User: The target is the 2Fe-2S ferredoxin-type domain of Megalodesulfovibrio gigas aldehyde oxidoreductase: IQKVITVNGIEQNLFVDAEALLSDVLRQQLGLTGVKVGCEQGQCGACSVILDGKVVRACVTKMKRVADGAQITTIEGV

The starting antibody Fv, numbered sequentially along each chain, is: VH: QITLKESGPTLVKPTQTLTLTCTFSGFSPSAKAVIDSWIRQPPGKALEWLALILNNIASQNNPSLKSRLTVTKDTSKNQVVLTMTNMDPVDTATYYCARSDDISLRLYWGQGTLVTVSS VL: DIQMTQSPSSLSTSVGDRVTITCRASQGIDNILAWYQQKPGKAPKLLIYEASNLVSGVASRFSGSGSGTDFTFTISSLQPEDVATYFCQQYLDMLLTFGQGTKLEIK

This is the structural model for those sequences.
Amino acid sequence: IQKVITVNGIEQNLFVDAEALLSDVLRQQLGLTGVKVGCEQGQCGACSVILDGKVVRACVTKMKRVADGAQITTIEGV
Amino acid sequence: QITLKESGPTLVKPTQTLTLTCTFSGFSPSAKAVIDSWIRQPPGKALEWLALILNNIASQNNPSLKSRLTVTKDTSKNQVVLTMTNMDPVDTATYYCARSDDISLRLYWGQGTLVTVSS
Amino acid sequence: DIQMTQSPSSLSTSVGDRVTITCRASQGIDNILAWYQQKPGKAPKLLIYEASNLVSGVASRFSGSGSGTDFTFTISSLQPEDVATYFCQQYLDMLLTFGQGTKLEIK
């Protein structure tokens, strides 16, 4: 699927799998490796980002749930 | 040694404001993403998430309680504070704080503190 | 919000028996489900995350399965120290919600 999102103030036009994790897109396609994965218990803060003003875990957020035009702030952009 | 300790009053009268403090020890100062949470459990009932704060930049409250809750964080004292207004006997519960971060990679719980709301 | 319905509410069985507890989510949560053990007066202890992944140091008699909306927690051979309340928790949504718990006793 195609997504147009803004990450840390920079618009991105992406072609992603609907089932892909936001954390994987941020890390692998956008190089934002400050979004970490490897939470041993599923609820750590390592993959947390701000999505449209709300805190979410990027490592459990599928791209199909990220709206076009979404605003994402990672720890790098703070 | 990682520890979390809830502190505050154990008895509160209806309509009063509850203030609980969670004090953290043993967590890495290198952590970049830290989530602090408050959860409560009425006697014999399910746990209920109350609120969280990501670092000191974003917070979210349980929407059913949102106007009653404030979470603040004082990093110099390693403390997170929950303020809950207009307490009612139905708010009687054990209150827990919890923390997760990007270094320890797990969720740690405090021991909990029982708060009773009665006349 | 995502509601978790857990069954049964209590269970009394014998040492060595297989224990099965189920949890149903009001909407699909993939495998983003945890199981906890809680003893009286103690904070919950996480046993299983991602529906089936056993936390390091947790006894192998505990297991979990399921995906989507229906989840199962199993103790393969009940031990005396397993007397506790068990509950599921979804963490797909930041509005975390929990099952009401299953009180497990030995008869």
């Amino acid at each position: 699927i195609q997504k147009v999102i803004t990450v840390n103030g920079i618009e991105q036009n992406l072609f992603v799998d609907a089932e892909a994790l936001l954390s994987d897109v941020l890390r692998q396609q956008l190089g934002l490796t400050g979004v970490k994965v490897g939470c041993e218990q599923g609820q750590c803060g390592a993959c947390s980002v701000i999505l449209d003003g709300k805190v979410v875990r990027a490592c459990v957020t599928k791209m199909k749930r990220v709206a076009d035009g979404a605003q994402i702030t990672t720890i790098e952009g703070v | 040694q990682i520890t979390l300790k809830e502190s505050g009053p154990t008895l509160v009268k209806p309509t009063q404001t509850l203030t609980l403090t969670c004090t953290f020890s043993g967590f890495s100062p290198s952590a970049k993403a830290v989530i602090d949470s408050w959860i409560r459990q009425p006697p014999g009932k399910a746990l209920e998430w109350l609120a969280l704060i990501l670092n000191n930049i974003a917070s979210q409250n349980n929407p059913s309680l949102k106007s009653r809750l404030t979470v603040t964080k004082d990093t110099s004292k390693n403390q997170v504070v929950l303020t809950m207004t207009n307490m009612d006997p139905v708010d009687t519960a054990t209150y827990y704080c919890a923390r997760s971060d990007d270094i320890s990679l797990r969720l740690y719980w405090g021991q909990g503190t029982l708060v009773t709301v009665s006349s | 919000d995502i509601q978790m319905t857990q069954s049964p509410s209590s269970l009394s069985t014998s040492v060595g028996d297989r224990v099965t507890i189920t949890c149903r989510a009001s909407q699909g949560i993939d495998n983003i489900l945890a199981w906890y053990q809680q003893k009286p007066g103690k904070a919950p202890k996480l046993l299983i995350y991602e529906a089936s992944n056993l936390v390091s140091g947790v006894a192998s008699r505990f297991s979990g399965s399921g995906s989507g909306t229906d989840f199962t927690f199993t103790i393969s051979s009940l031990q005396p120290e397993d007397v506790a309340t068990y509950f599921c928790q979804q963490y797909l949504d930041m509005l975390l919600t929990f099952g009401q718990g299953t009180k497990l006793e030995i008869k």

Where does it sit?

Reply: It covers the target's Gly38 to Ala46 loop, strand residues including Ile50, Val55 and Arg57, and the basic Lys62 and Arg65. All structures and binding effects here are computed, with no experimental test.

User: What does heavy-chain L105Q do?

Reply: It ranks about the same and is not kept. Glutamine adds contact with target Cys39 and retains the hydrogen bond to Glu40, which needs only backbone atoms.

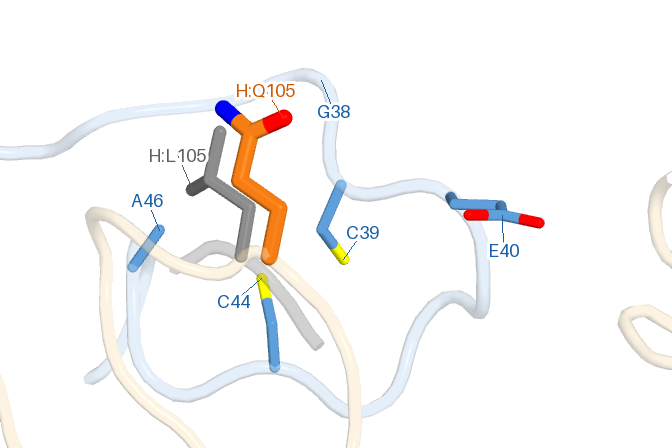
Heavy-chain L105Q near target Cys39 and Glu40, with the old side chain gray, the new orange and target residues blue. Only one of the repeated predictions is pictured each time, with dashes for its possible hydrogen bonds; only those that persist from model to model count as bonds in the text.

User: And heavy-chain S100L/L105K?

Reply: This mutant ranks lower. Leucine cannot make serine's side-chain hydrogen bonds to the target backbone at Gln43 and Gly45, while position 105 trades its Glu40 bond for one to Gly38. Either change could be responsible.

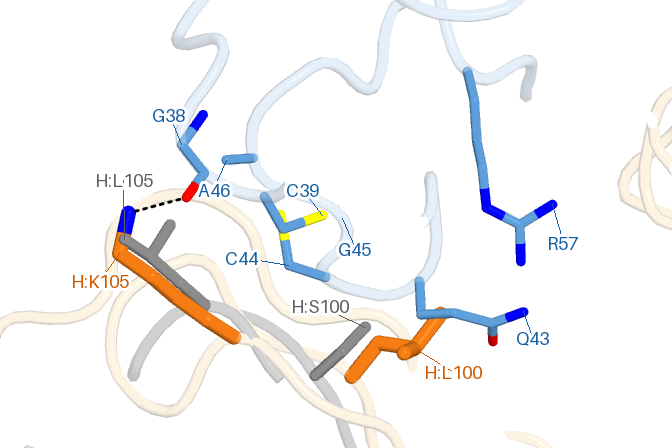
Heavy-chain S100L/L105K near target Gly38, Gln43 and Gly45.

User: What about heavy-chain Q60N/L105Q with light-chain Y91W?

Reply: It is predicted to stabilize the complex and becomes the working design. Asn60 preserves the hydrogen bond to target Val55, and Gln105 lies against Cys44 instead of bonding to Glu40. Trp91 exchanges contact with Gly42 for packing against Arg57. A broad aromatic ring can suit arginine, but no single substitution can be credited.

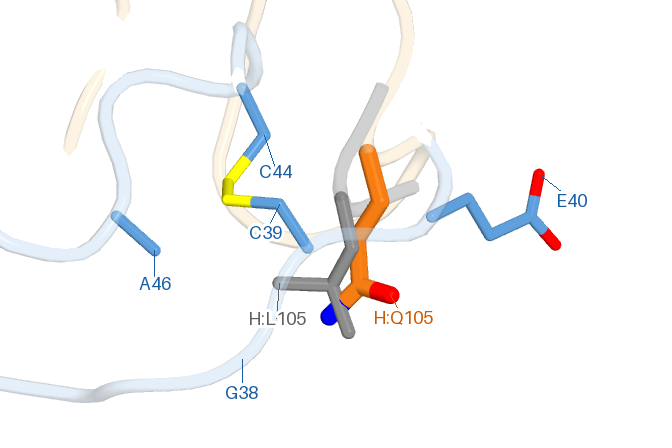
Heavy-chain L105Q near target Glu40 and Cys44.

User: How does heavy-chain L54I/S100Y fare?

Reply: It ranks far lower, and its placement is too uncertain to describe new contacts. In the working design, Leu54 touches target Ser48, Val55 and Ile75, while Ser100 bonds to the loop backbone. Tyrosine may crowd that loop, though isoleucine's different branching could also matter.

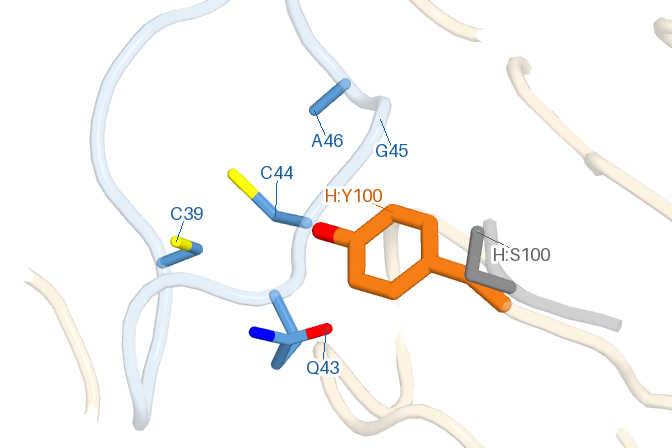
Heavy-chain S100Y near target Gln43, Cys44 and Gly45.

User: And heavy-chain L52V/R106L with light-chain V55T?

Reply: A weaker binder is expected. The shorter Val52 nearly loses target Val55, plausibly weakening a hydrophobic contact. Leu106 sits closer to target Gln41 than arginine does, while light-chain position 55 only grazes it either way. Heavy-chain lysines also approach target Lys36 and Lys54, possibly adding repulsion.

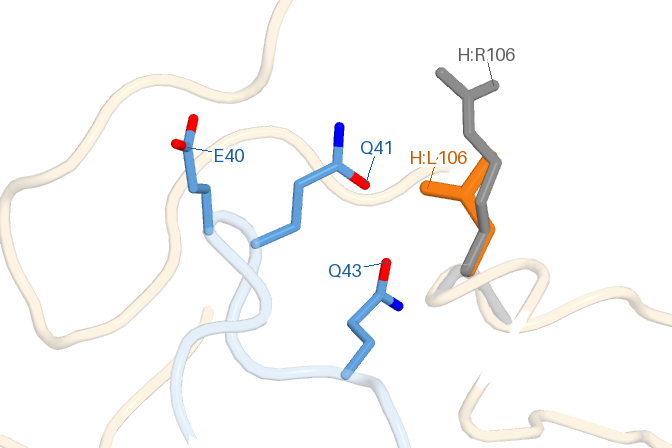
Heavy-chain R106L near target Glu40 and Gln41.

User: What about heavy-chain N60Q with light-chain M94W?

Reply: The ranking hardly moves, so the working design stays. Either amide at position 60 bonds to the backbone of target Val55. Trp94 rests on target Lys54, replacing methionine's contacts with Val55, Val56 and Arg57.

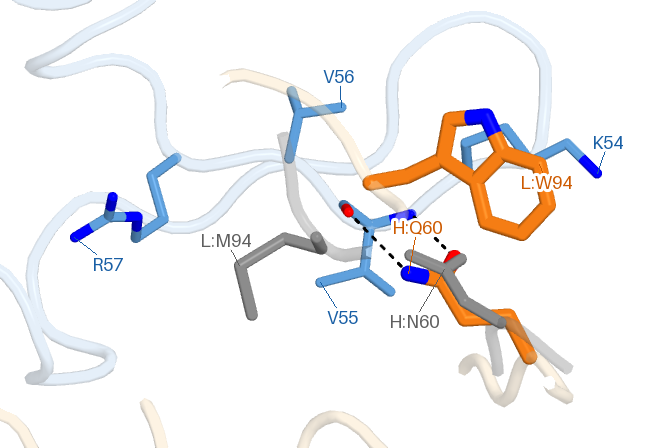
Heavy-chain N60Q and light-chain M94W near target Lys54 to Arg57.

User: And light-chain D30E/W91Y/M94Q?

Reply: It ranks about level and is not adopted. Glu30 preserves the negative charge and the salt bridge to target Lys62. Tyr91 packs against Gly42 rather than Arg57, and Gln94 retains only Val56 among methionine's partners.

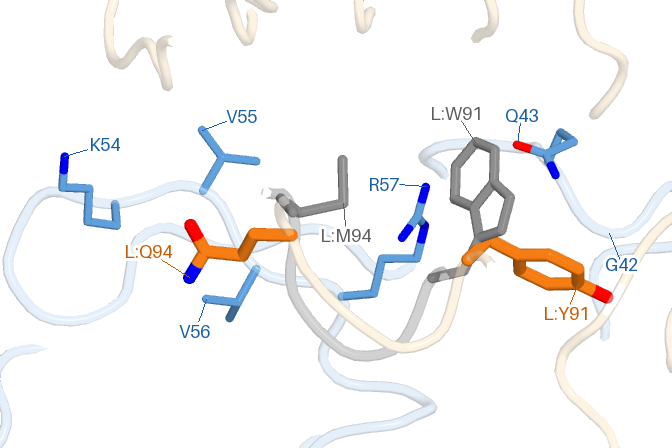
Light-chain W91Y/M94Q near target Gly42, Val56 and Arg57.

User: What does light-chain W91Y do alone?

Reply: Predicted stability is essentially unchanged, and Trp91 stays. Tyrosine only brushes target Gly42 and Gln43, losing the packing and backbone hydrogen bond with Arg57. Tryptophan alone therefore seems not to explain the earlier gain.

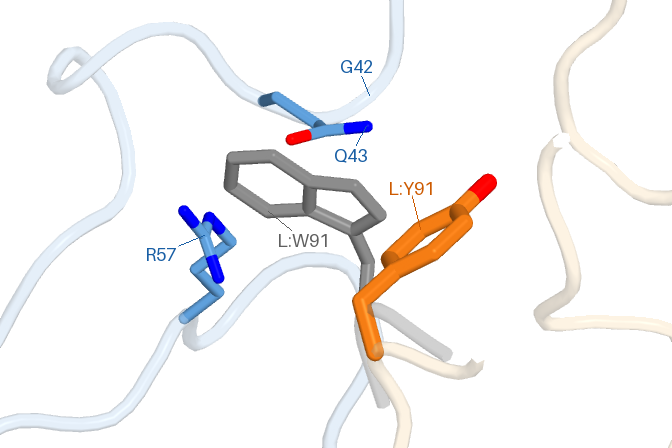
Light-chain W91Y near target Gly42, Gln43 and Arg57.

User: How about heavy-chain A33K?

Reply: It is expected to bind about as well and is not kept. Alanine scarcely reaches the target, whereas lysine contacts Ala46 and Ile75 and bonds to the backbone of Gly34 and Ala46. The cost of removing water from its charge may offset these additions.

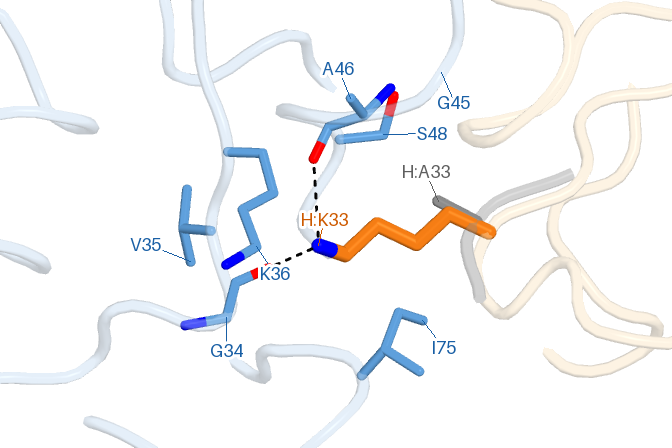
Heavy-chain A33K near target Gly34, Ala46 and Ile75.

User: And light-chain W91Y/M94E?

Reply: This pair ranks alongside the working design, which stands. Tyr91 lies against target Gly42 and Gln43 without the Arg57 bond, and Glu94 only skims Lys54 and Val55. Methionine's packing along that strand appears dispensable.

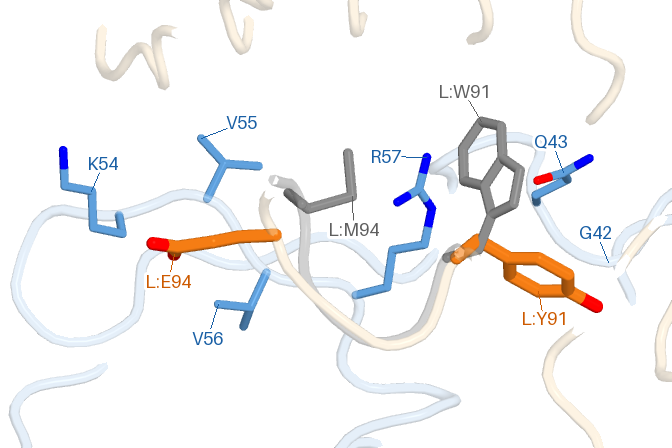
Light-chain W91Y/M94E near target Gly42, Gln43 and Lys54.

User: What happens with heavy-chain A33I/I57F?

Reply: It is predicted to destabilize the complex. Ile33 reaches target Ala46 and Ile75, and Phe57 adds Ile75 to the existing Ile50 and Val78 contacts. Heavy-chain Leu54, however, loses Ser48 and Ile75, suggesting that the larger side chains compete with it for space.

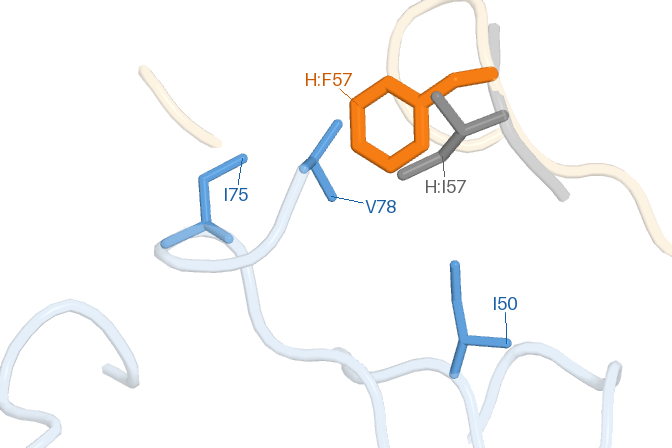
Heavy-chain I57F near target Ile50, Ile75 and Val78.

User: And heavy-chain S100V/Q105K with light-chain W91Y?

Reply: The mutant ranks lower. Val100 still touches target Cys44 but lacks serine's bonds to the Gln43 and Cys44 backbone, and Lys105 makes only glancing contacts where glutamine rests on Cys44. Tyr91 keeps the Arg57 contacts and is neutral alone, so the heavy-chain substitutions are the likelier cause.

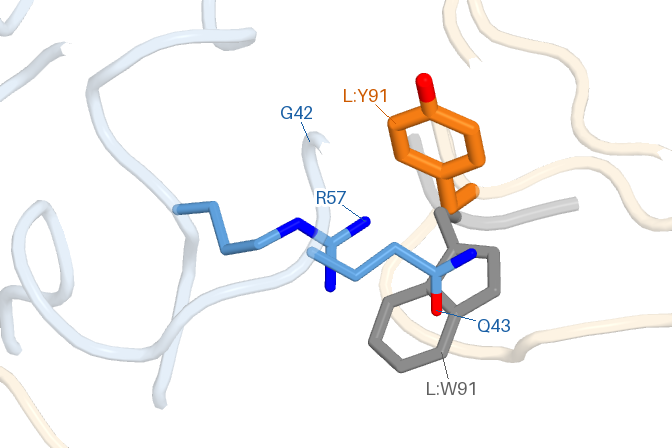
Light-chain W91Y near target Gly42, Gln43 and Arg57.

User: What about light-chain L92F?

Reply: It is expected to be a stronger binder and becomes the working design. Leucine touches target Val60 and Arg65, and phenylalanine only Arg65. Its flat ring may suit arginine's charged group through a cation–π interaction. Light-chain Tyr49 also regains packing against target Glu40.

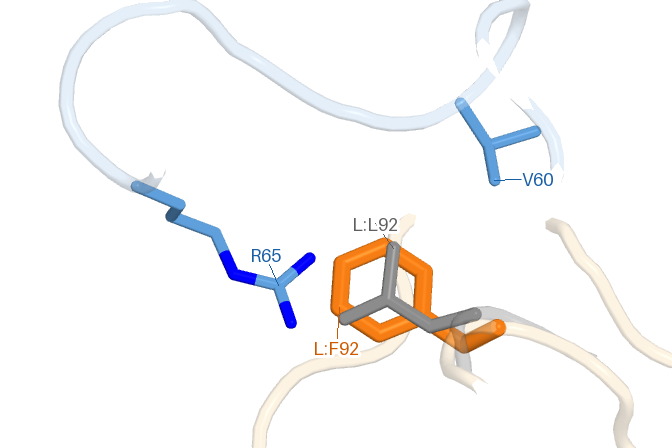
Light-chain L92F near target Val60 and Arg65.

User: And heavy-chain I35V?

Reply: The rank is much the same, so Ile35 remains. Valine settles against target Gly45, which isoleucine only grazes. Elsewhere, heavy-chain Ser100 gains a bond to Gly45 while heavy-chain Gln105 loses Cys44, with no evident net benefit.

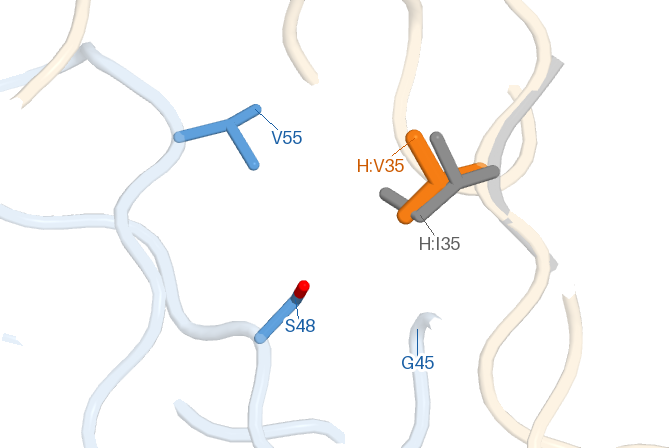
Heavy-chain I35V near target Gly45, Ser48 and Val55.

User: How does heavy-chain R106K with light-chain M94E fare?

Reply: It ranks slightly higher, and both substitutions join the working design. Lys106 lies against target Gln41, which arginine hardly reaches. Glu94 contacts target Lys54, as methionine does by this stage; the opposite charges may help, although no salt bridge appears. The light-chain Phe92 backbone also gains a bond to Arg65. Neither substitution is isolated as the cause.

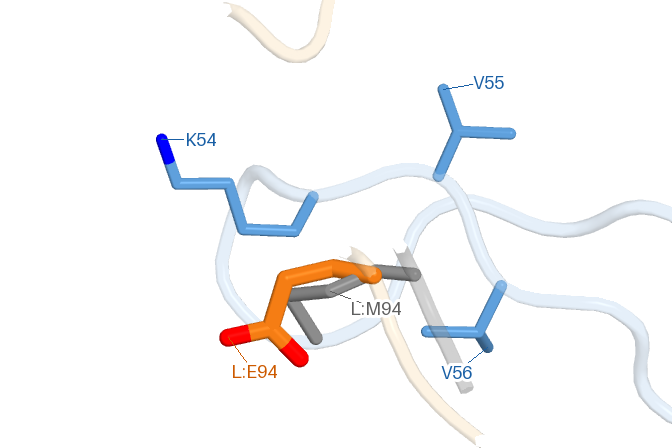
Light-chain M94E near target Lys54, Val55 and Val56.

User: And light-chain W91Y/F92Y?

Reply: The prediction is a less stable complex. Position 91 gives up target Arg57 for Gly42, and Tyr92 only brushes Val60 and Arg65, so packing and hydrogen bonds to both arginines are lost. Since W91Y alone is neutral in an earlier background, the added hydroxyl at 92, or the combination, may be at fault.

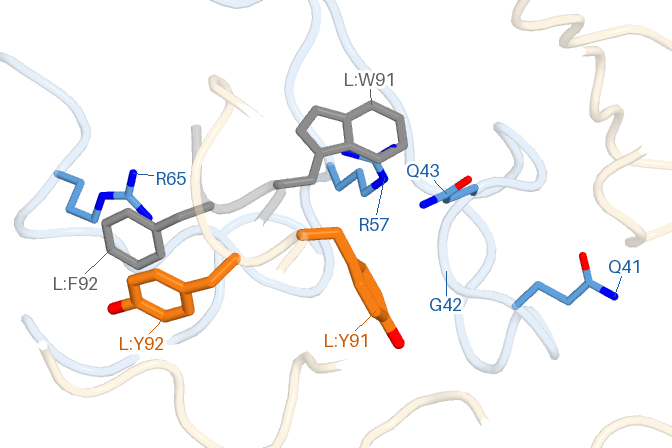
Light-chain W91Y/F92Y near target Gly42, Arg57 and Arg65.

User: Which design ranks highest overall?

Reply: It carries heavy-chain Q60N/L105Q/R106K and light-chain Y91W/L92F/M94E, and ranks far higher than the start, with moderate confidence in its predicted interface.

Its sequence is: VH: QITLKESGPTLVKPTQTLTLTCTFSGFSPSAKAVIDSWIRQPPGKALEWLALILNNIASNNNPSLKSRLTVTKDTSKNQVVLTMTNMDPVDTATYYCARSDDISQKLYWGQGTLVTVSS VL: DIQMTQSPSSLSTSVGDRVTITCRASQGIDNILAWYQQKPGKAPKLLIYEASNLVSGVASRFSGSGSGTDFTFTISSLQPEDVATYFCQQWFDELLTFGQGTKLEIK

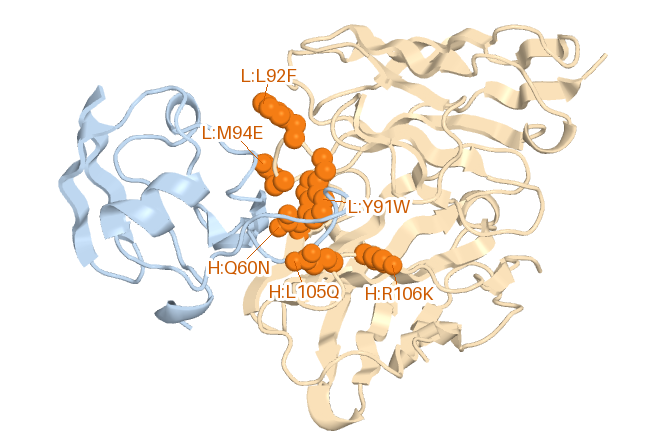
The final complex, with the target pale blue, the binder pale orange and side chains that differ from the start as orange spheres.

User: What does this target want from a binder?

Reply: At the target's cysteine-bearing loop, the predictions favor a small hydrogen-bond donor, heavy-chain Ser100, with heavy-chain Gln105 and Lys106 and light-chain Tyr49 covering Glu40 and Gln41. Medium-sized aliphatic side chains, heavy-chain Leu52, Leu54 and Ile57, suit the target patch of Ile50, Val55 and Val78, while an amide at heavy-chain 60 bonds to the strand backbone.

On the light chain, they favor phenylalanine at 92 against target Arg65, the only gain traced to a single substitution. An aromatic residue at 91 sits near target Arg57, and an acidic one at 30 pairs with Lys62. Position 94 tolerates varied chemistry.

They disfavor mutants that enlarge heavy-chain 100, put lysine at 105, shorten 52, or add hydrophobic bulk at 33 and 57 together, as well as tyrosines at both light-chain 91 and 92. Each of these warnings rests on combined substitutions. Extra contacts alone do not reliably raise the ranking.